# Reading a minibinder interface, edit by edit

Our target is a bacterial SCP2 domain-containing protein, possibly just one domain of it.

Target sequence: MKINLADGAKEIGLAIMLQDLIVQNIEQHPHKLNDFKKLDMVIGLEVSDAAIKLTLEFSNCTLTIQPGIAGQPALNITADAATVMNLSNQKIKWGLPYYFDESGREIIKAMRSGRLRVTGMIRHFASLIRFSRVMSVH

Starting design: MSKIEKLIKKFSKAERQIARFLLFLLKYRGPNEARVKYYRKAVYNFISSLSNKRKRKAAKKRVDEVIDAFVEELREEN

Co-folded model of the target and the binder:
């Protein structure tokens, strides 16, 4: 497993924090390495209240984080900063995101209010679940 | 309510989640001086990206207070 910050991403605090989060999640929960390996796609992340856009390119057990939205992301996640950071707190039960605790209910509220939007979710549902597991500290 | 939780309550919603994320990283990685400096810089950058320019200095000060209190708490457990 390798996580690279492309040029320009090293100066974006969120990119640095995501790199360390994912490393830490897999170190604490080694089975998540399988989810990481199976993520073979481009995921866009747009943080609406911070004017931050990142491209997360997963390929060959490697993540490259780039500034901006490059190419055509298979999944594109748009959310405010609070919701993006809350993804790390989402519990996983039976391999799926759990929505019935405080963190999960905040995710649902964000989707209902439009603060969280995910394009490509239906077409790439399995990959979204894998990404959610990799992002979670649980 | 703990001292850390009282300090975090002073943050905006976005800043609070960023601070909790930082404290999680510090707890797992340990409060090494170089690591604290590195994560503090990353959090400052993220907070500076938020749209409310007038509150950035106060937000950075709140982050410093929380980090310093948390690092002291972790080191004092011995």
């Amino acid at each position: 497993m390798k996580i690279n910050l492309a040029d320009g991403a090293k100066e974006i605090g969120l990119a640095i924090m995501l790199q360390d989060l994912i490393v830490q999640n897999i170190e604490q929960h080694p089975h998540k390495l399988n989810d990481f390996k199976k993520l073979d796609m481009v995921i866009g992340l747009e943080v609406s209240d911070a004017a931050i856009k990142l491209t997360l390119e997963f390929s060959n057990c490697t993540l490259t984080i780039q500034p901006g939205i490059a190419g055509q992301p298979a999944l594109n996640i748009t959310a405010d900063a609070a919701t993006v950071m809350n993804l790390s707190n989402q519990k996983i039960k039976w391999g799926l995101p759990y929505y019935f605790d405080e963190s999960g209910r905040e995710i649902i509220k964000a989707m209902r209010s439009g603060r969280l939007r995910v394009t490509g979710m239906i077409r790439h549902f399995a990959s979204l679940i894998r990404f959610s597991r990799v992002m979670s500290v649980h | 309510m703990s001292k850390i939780e009282k300090l975090i309550k002073k943050f905006s919603k976005a800043e609070r989640q960023i601070a909790r994320f930082l404290l999680f990283l510090l707890k797992y990685r340990g409060p090494n001086e170089a690591r604290v400096k590195y994560y503090r810089k990353a959090v400052y950058n993220f907070i500076s990206s938020l749209s409310n320019k007038r509150k950035r200095k106060a937000a950075k000060k709140r982050v410093d207070e929380v980090i310093d209190a948390f690092v002291e708490e972790l080191r004092e457990e011995n």

This 78-residue minibinder meets the target mainly through its second and third helices. Binder Phe21 and Phe46 lie on a hydrophobic surface that includes target Leu14, Met17, Leu21, Ile52 and Met85. Nearby, binder Tyr39 hydrogen-bonds to target Asp20, and binder Asn45 to the backbone of target Glu11 and Gly13.

All structures and binding outcomes here are computer predictions, not measurements. Each design edits the best one so far, called the template, and is compared with it.

## 1. Y28N + Y38K + V43T

Binder Tyr28 rests on target Gln24, Glu27 and Gln28, hydrogen-bonding to Glu27. In the binder's third helix, Tyr38 touches target Ile16 and Val43 touches target Met17. Predicted affinity improves greatly, and this design becomes the template.

Asn28 retains only the Gln24 contact, and Thr43 grazes Met17. Lys38 keeps Ile16 and adds a salt bridge to target Asp20. That charge pairing plausibly helps, though the three edits share the credit.

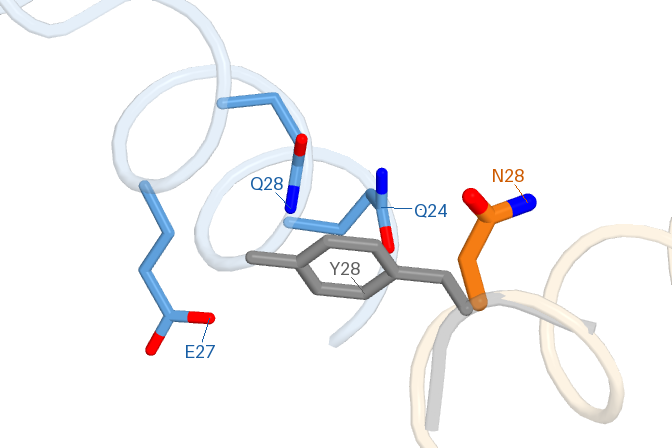
Y28N beside target Gln24, Glu27 and Gln28, with the old side chain gray, the new one orange and target residues blue. These views use one predicted model apiece and draw its polar contacts as dashes; the text counts only contacts that most of the models share.

## 2. F21Y + Y39H + S49I

Binder Phe21 lies against target Met17, Leu21, Met85 and Ser88. Binder Tyr39 bonds to target Asp20, while Ser49 touches target Ala50 and Ile52. The predicted verdict is a large loss.

The model cannot place this binder reliably. A hydroxyl may be costly in Phe21's oily surroundings, but the other edits could equally be responsible.

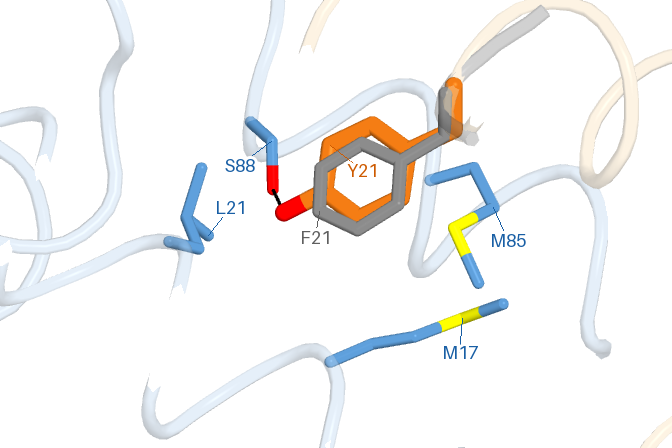
F21Y with target Met17, Leu21, Met85 and Ser88.

## 3. Q17D + L25Y + L50I

Binder Gln17 touches target Ala82 and Met85, Leu25 touches target Asp20, and loop residue Leu50 meets target Asp49 and Ala50. The result is predicted to bind far more loosely than the template.

No dependable arrangement emerges. Placing aspartate's charge against nonpolar side chains is one possible cause, and crowding by Tyr25 another.

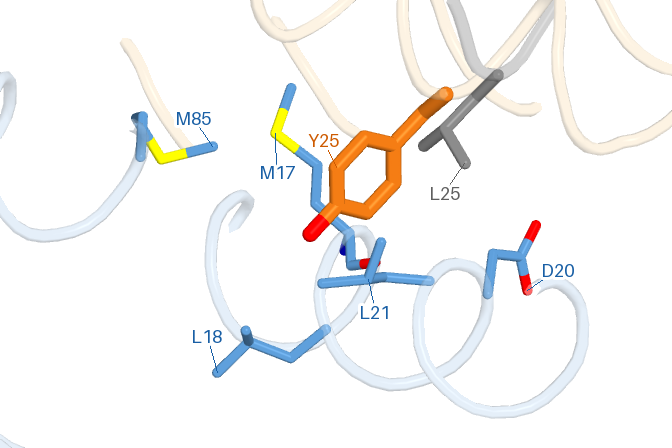
L25Y laid onto the earlier design's pose, near target Met17, Asp20, Leu21 and Met85.

## 4. F21H + Y39R + L50M

These edits replace binder Phe21 on the hydrophobic patch, Tyr39 at target Asp20, and Leu50 beside target Asp49 and Ala50. Binding drops sharply, according to the model.

His21 hydrogen-bonds to target Ser88 and the Met85 backbone but leaves target Met17 and Leu21. Arg39 forms a salt bridge with Asp20, and Met50 reaches target Ala81. New polar bonds may be poor compensation for lost hydrophobic cover.

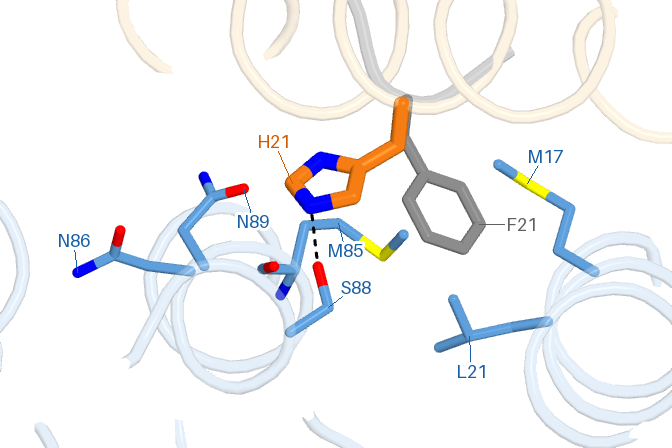
F21H among target Met17, Leu21, Met85 and Ser88.

## 5. S51K

Binder Ser51, in the loop after helix 3, has no consistent target contact in this template. Predicted affinity is essentially unchanged, and the template stays.

Lys51 bonds to the backbone of target Ser48 and Asp49 and leans on Asp49 and Ala50. Contacts at an exposed loop may earn little because water already satisfies its polar groups.

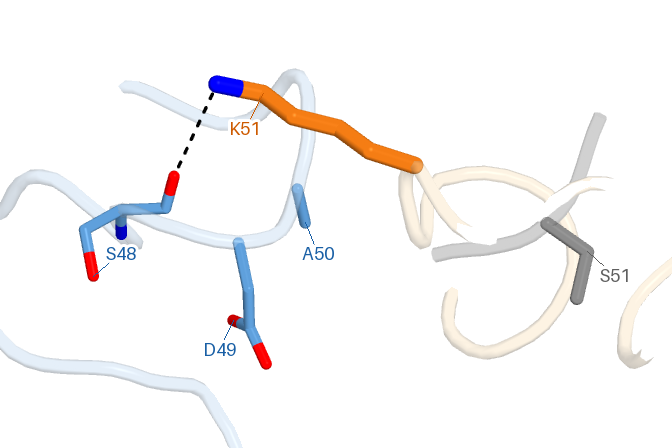
S51K by target Ser48, Asp49 and Ala50, with the old binder laid onto the new pose.

## 6. Q17N + T43I + S49G

Binder Gln17 sits on target Ala82 and Met85, Thr43 skims target Met17, and Ser49 meets target Ala50 and Ile52. The computed verdict is a heavy loss.

The binder's placement is too uncertain to read contacts. Asparagine and glycine both favor helices poorly, so weakened binder helices are a possible explanation.

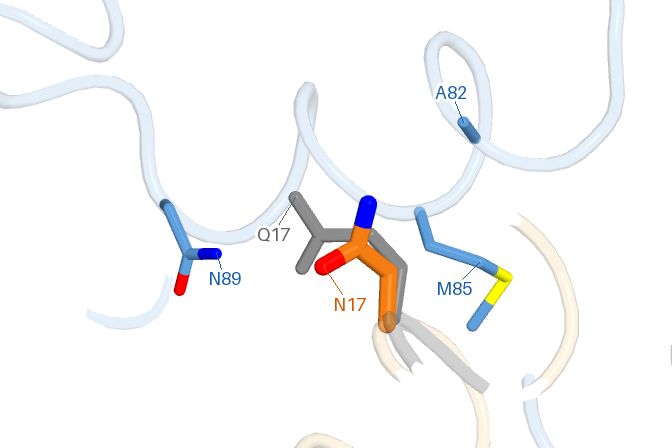
Q17N laid onto the earlier design's pose, near target Ala82, Met85 and Asn89.

## 7. Q17A

Here only binder Gln17, against target Ala82 and Met85, changes. The design is predicted to bind more tightly and becomes the template.

Ala17 keeps both contacts, and binder Arg29 now touches target Gln24. This gain belongs to one edit. Alanine probably suits the spot because it favors a helix and brings no polar group to a nonpolar surface.

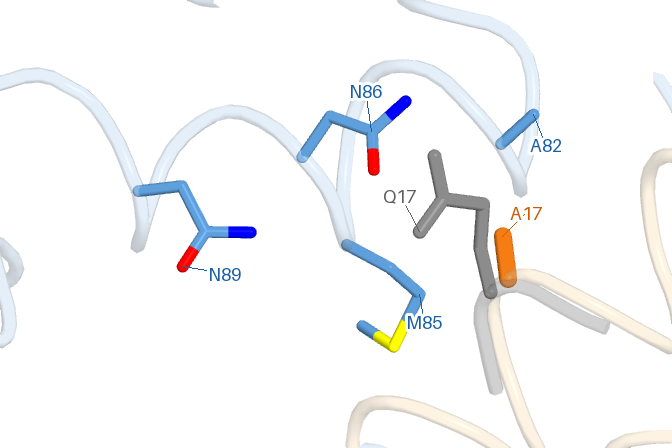
Q17A facing target Ala82, Met85, Asn86 and Asn89.

## 8. F21Y + T43I + L50K

Binder Phe21 covers target Met17, Leu21, Met85 and Ser88. Binder Thr43 only brushes target Met17, as Leu50 does target Asp49, Ala50 and Ala81. Modelled binding falls steeply.

No trustworthy complex results. Tyr21 and Ile43 have each appeared in an earlier large loss, so both are suspects, but neither has been tested alone.

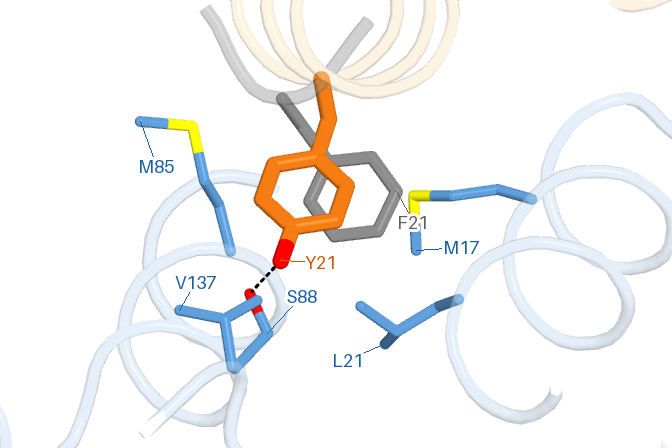
F21Y near target Met17, Leu21, Met85, Ser88 and Val137.

## 9. S51K

This edit returns on the Ala17 template, where binder Ser51 hydrogen-bonds to the backbone of target Asp49. Predicted affinity shows no real departure from the template, which is retained.

Lys51 keeps a backbone bond to Asp49, adds one to target Ser48, and rests on Asp49 and Ala50. Again, extra contacts bring no computed benefit.

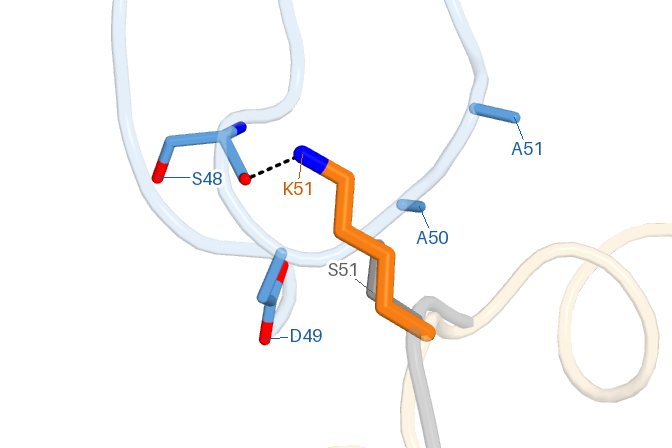
S51K along target Ser48, Asp49, Ala50 and Ala51.

## 10. F24M + A42V + N45A

Binder Phe24 touches target Gln24 and Val137, and Ala42 sits against target Gly13, Ile16 and Met17. Binder Asn45 bonds to the backbone of target Glu11 and Gly13. The model's verdict is a large loss.

Met24 keeps only Val137, Val42 keeps alanine's partners, and Ala45 loses steady contact altogether. Removing the asparagine amide is a likely cause, since a methyl group cannot replace its hydrogen bonds.

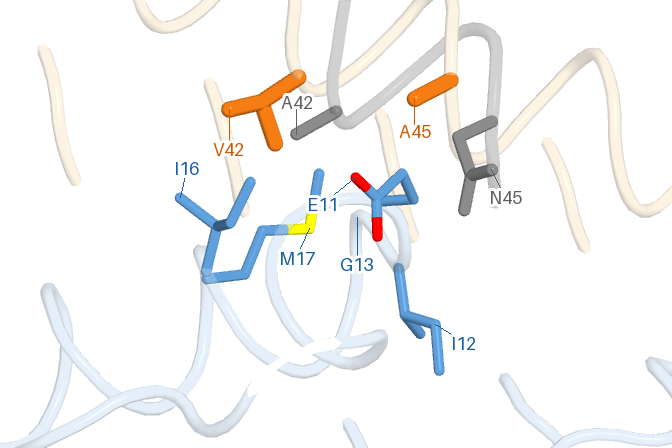
A42V and N45A opposite target Glu11, Ile12, Gly13, Ile16 and Met17.

## 11. R29N + T43Y + S51R

Binder Arg29 touches target Gln24 and forms a salt bridge with target Asp20. Binder Thr43 grazes target Met17, and Ser51 bonds to target Asp49. This design is expected to bind much more weakly.

The binder shifts. Asn29 loses the salt bridge and Tyr43 finds no stable partner, although Arg51 adds backbone bonds to target Ser48 and Ala50. Tyrosine's bulk may disturb the seating of helix 3.

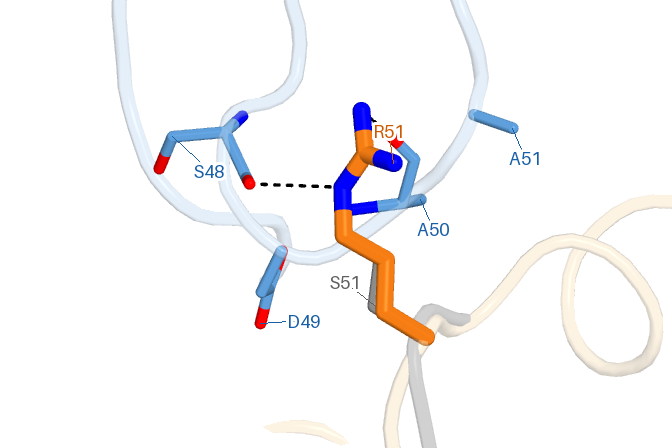
S51R next to target Ser48, Asp49, Ala50 and Ala51.

## 12. L25M + K38R + F46S

Binder Leu25 and Lys38 both meet target Asp20, with Lys38 also touching target Ile16. Binder Phe46 nestles among target Leu14, Met17, Ile52, Ala81 and Met85. Binding falls a long way in the prediction.

The binder moves on the target. Met25 reaches target Met17 and Leu21, and Arg38 preserves the salt bridge, but Ser46 offers only a bond to the target Gly13 backbone. Vacating the phenylalanine's pocket is the likeliest cause.

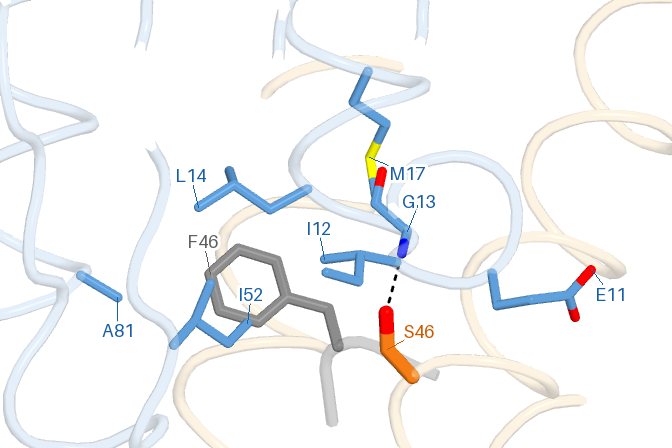
F46S amid target Gly13, Leu14, Met17, Ile52 and Ala81.

## 13. R20K

Binder Arg20, in helix 2, has no lasting contact with the target. Computed affinity stays level, so the template stands.

Lys20 has none either. The neutral result makes sense for an edit that preserves charge without touching the target.

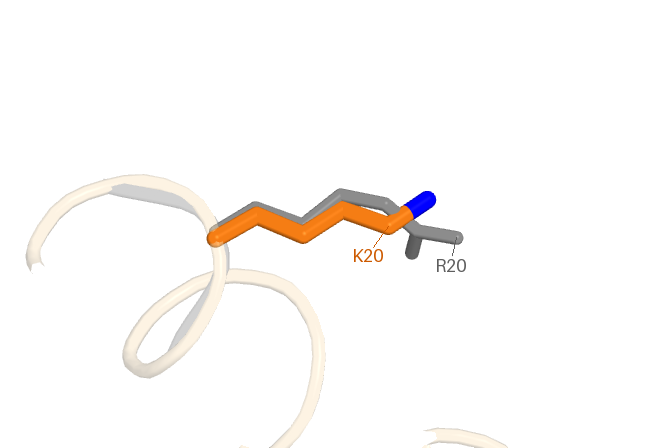
R20K, with no target residue close enough to draw.

## 14. R29A + A42Q + L50F

Binder Arg29 pairs with target Asp20, Ala42 touches target Gly13, Ile16 and Met17, and Leu50 lightly meets target Asp49, Ala50 and Ala81. The predicted verdict is neutral, and the edits are not kept.

Ala29 loses contact, Gln42 keeps the same neighbors, and Phe50 rests on Ala81. Binder Lys13 gains a salt bridge to target Glu106. Either Arg29's bridge is dispensable or these changes offset its loss.

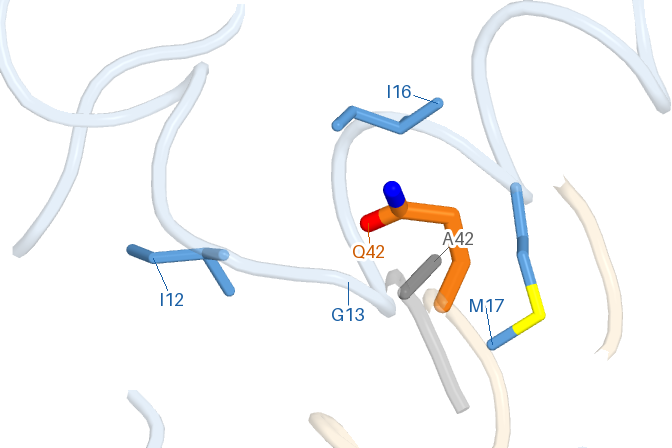
A42Q against target Ile12, Gly13, Ile16 and Met17.

## 15. R20K + F21V + S49R

Binder Arg20 is free of the target, and Phe21 covers target Met17, Leu21, Met85 and Ser88. Binder Ser49 touches target Ile52 and bonds to the target Ala51 backbone. The result is a tighter predicted binder and the new template.

Lys20 remains free, Val21 keeps Met17 and Met85, and Arg49 lies along target Ala50 and Ile52. Binder Lys13 pairs with target Glu106. R20K was neutral alone, which points toward the other edits without separating them. Comparing valine with tyrosine and histidine suggests that nonpolar character matters more at position 21 than a ring.

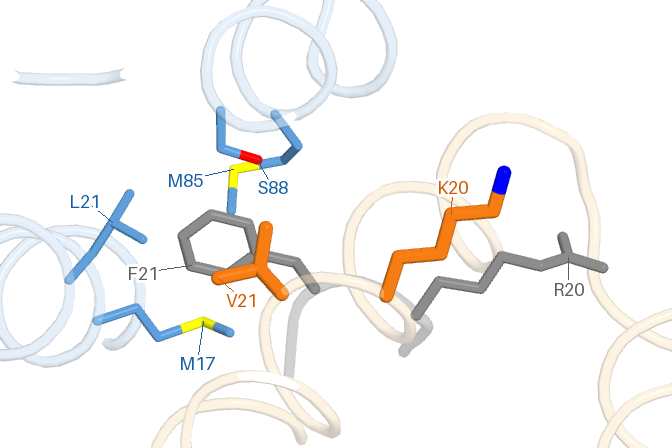
F21V and R20K, shown with target Met17, Leu21, Met85 and Ser88.

## 16. F24N + S51K + N52D

Binder Phe24 now touches target Leu21, Gln24, Gln28 and Val137, while Ser51 and Asn52 have no persistent partners. Modelled binding rises, and all three edits are kept.

Asn24 retains only Val137, Lys51 makes its familiar contacts with target Ser48, Asp49 and Ala50, and Asp52 stays unengaged. Binder Arg16 gains a salt bridge to target Glu102. S51K was neutral alone, and the contacts do not clearly explain the gain.

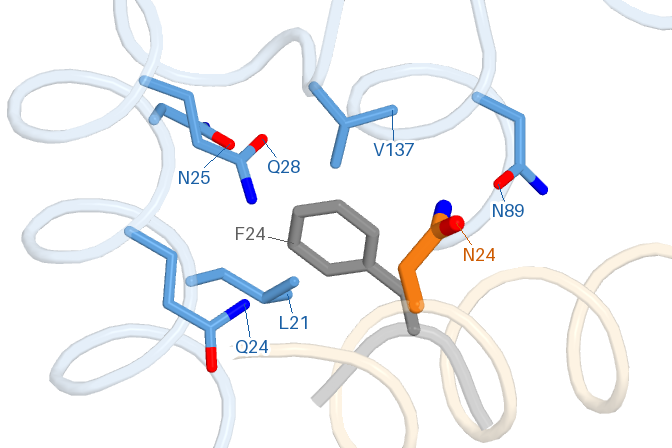
F24N near target Leu21, Gln24, Gln28 and Val137.

## What this target wants from a binder

Design 16 is the best overall, with a confidently modelled interface and far better predicted binding than the start. It carries Q17A + R20K + F21V + F24N + Y28N + Y38K + V43T + S49R + S51K + N52D.

Final design: MSKIEKLIKKFSKAERAIAKVLLNLLKNRGPNEARVKKYRKATYNFISRLKDKRKRKAAKKRVDEVIDAFVEELREEN

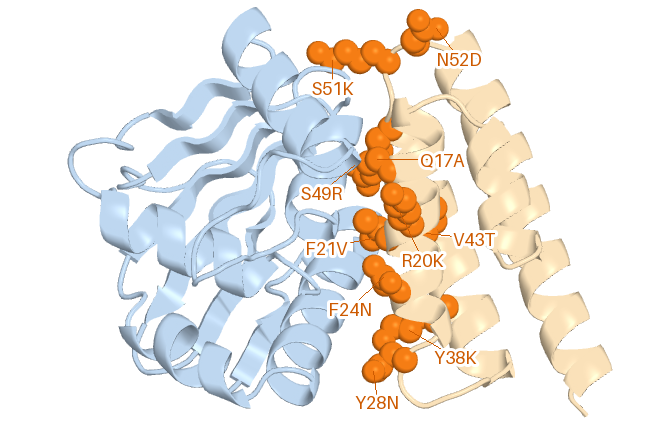
The final complex, with the target pale blue, the binder pale orange and side chains that differ from the start as orange spheres.

The predictions favor a hydrophobic center: binder Phe46 among target Leu14, Ile52, Ala81 and Met85, with nonpolar residues at binder positions 21 and 25 covering target Met17, Leu21 and Met85. Valine suffices at 21. Alanine at binder position 17 is the only gain traced to a single edit.

Around that center, they favor complementary polar groups. Binder Asn45 bonds to the backbone of target Glu11 and Gly13, while binder Lys38 and Tyr39 engage target Asp20. In the final model, binder Lys13, Arg16 and Lys20 pair with target Glu106 or Glu102, Arg29 pairs with target Glu27, and Arg49 reaches the target Glu11 backbone. Binder positions 24 and 28 manage with asparagine in place of aromatic rings.

The predictions argue against polar rings at binder position 21, aspartate or asparagine at 17, larger side chains at 43, and stripping down Asn45 or Phe46. Each warning comes from combined edits, so each remains an inference. Extra loop contacts, like those of Lys51, should not be expected to strengthen binding on their own.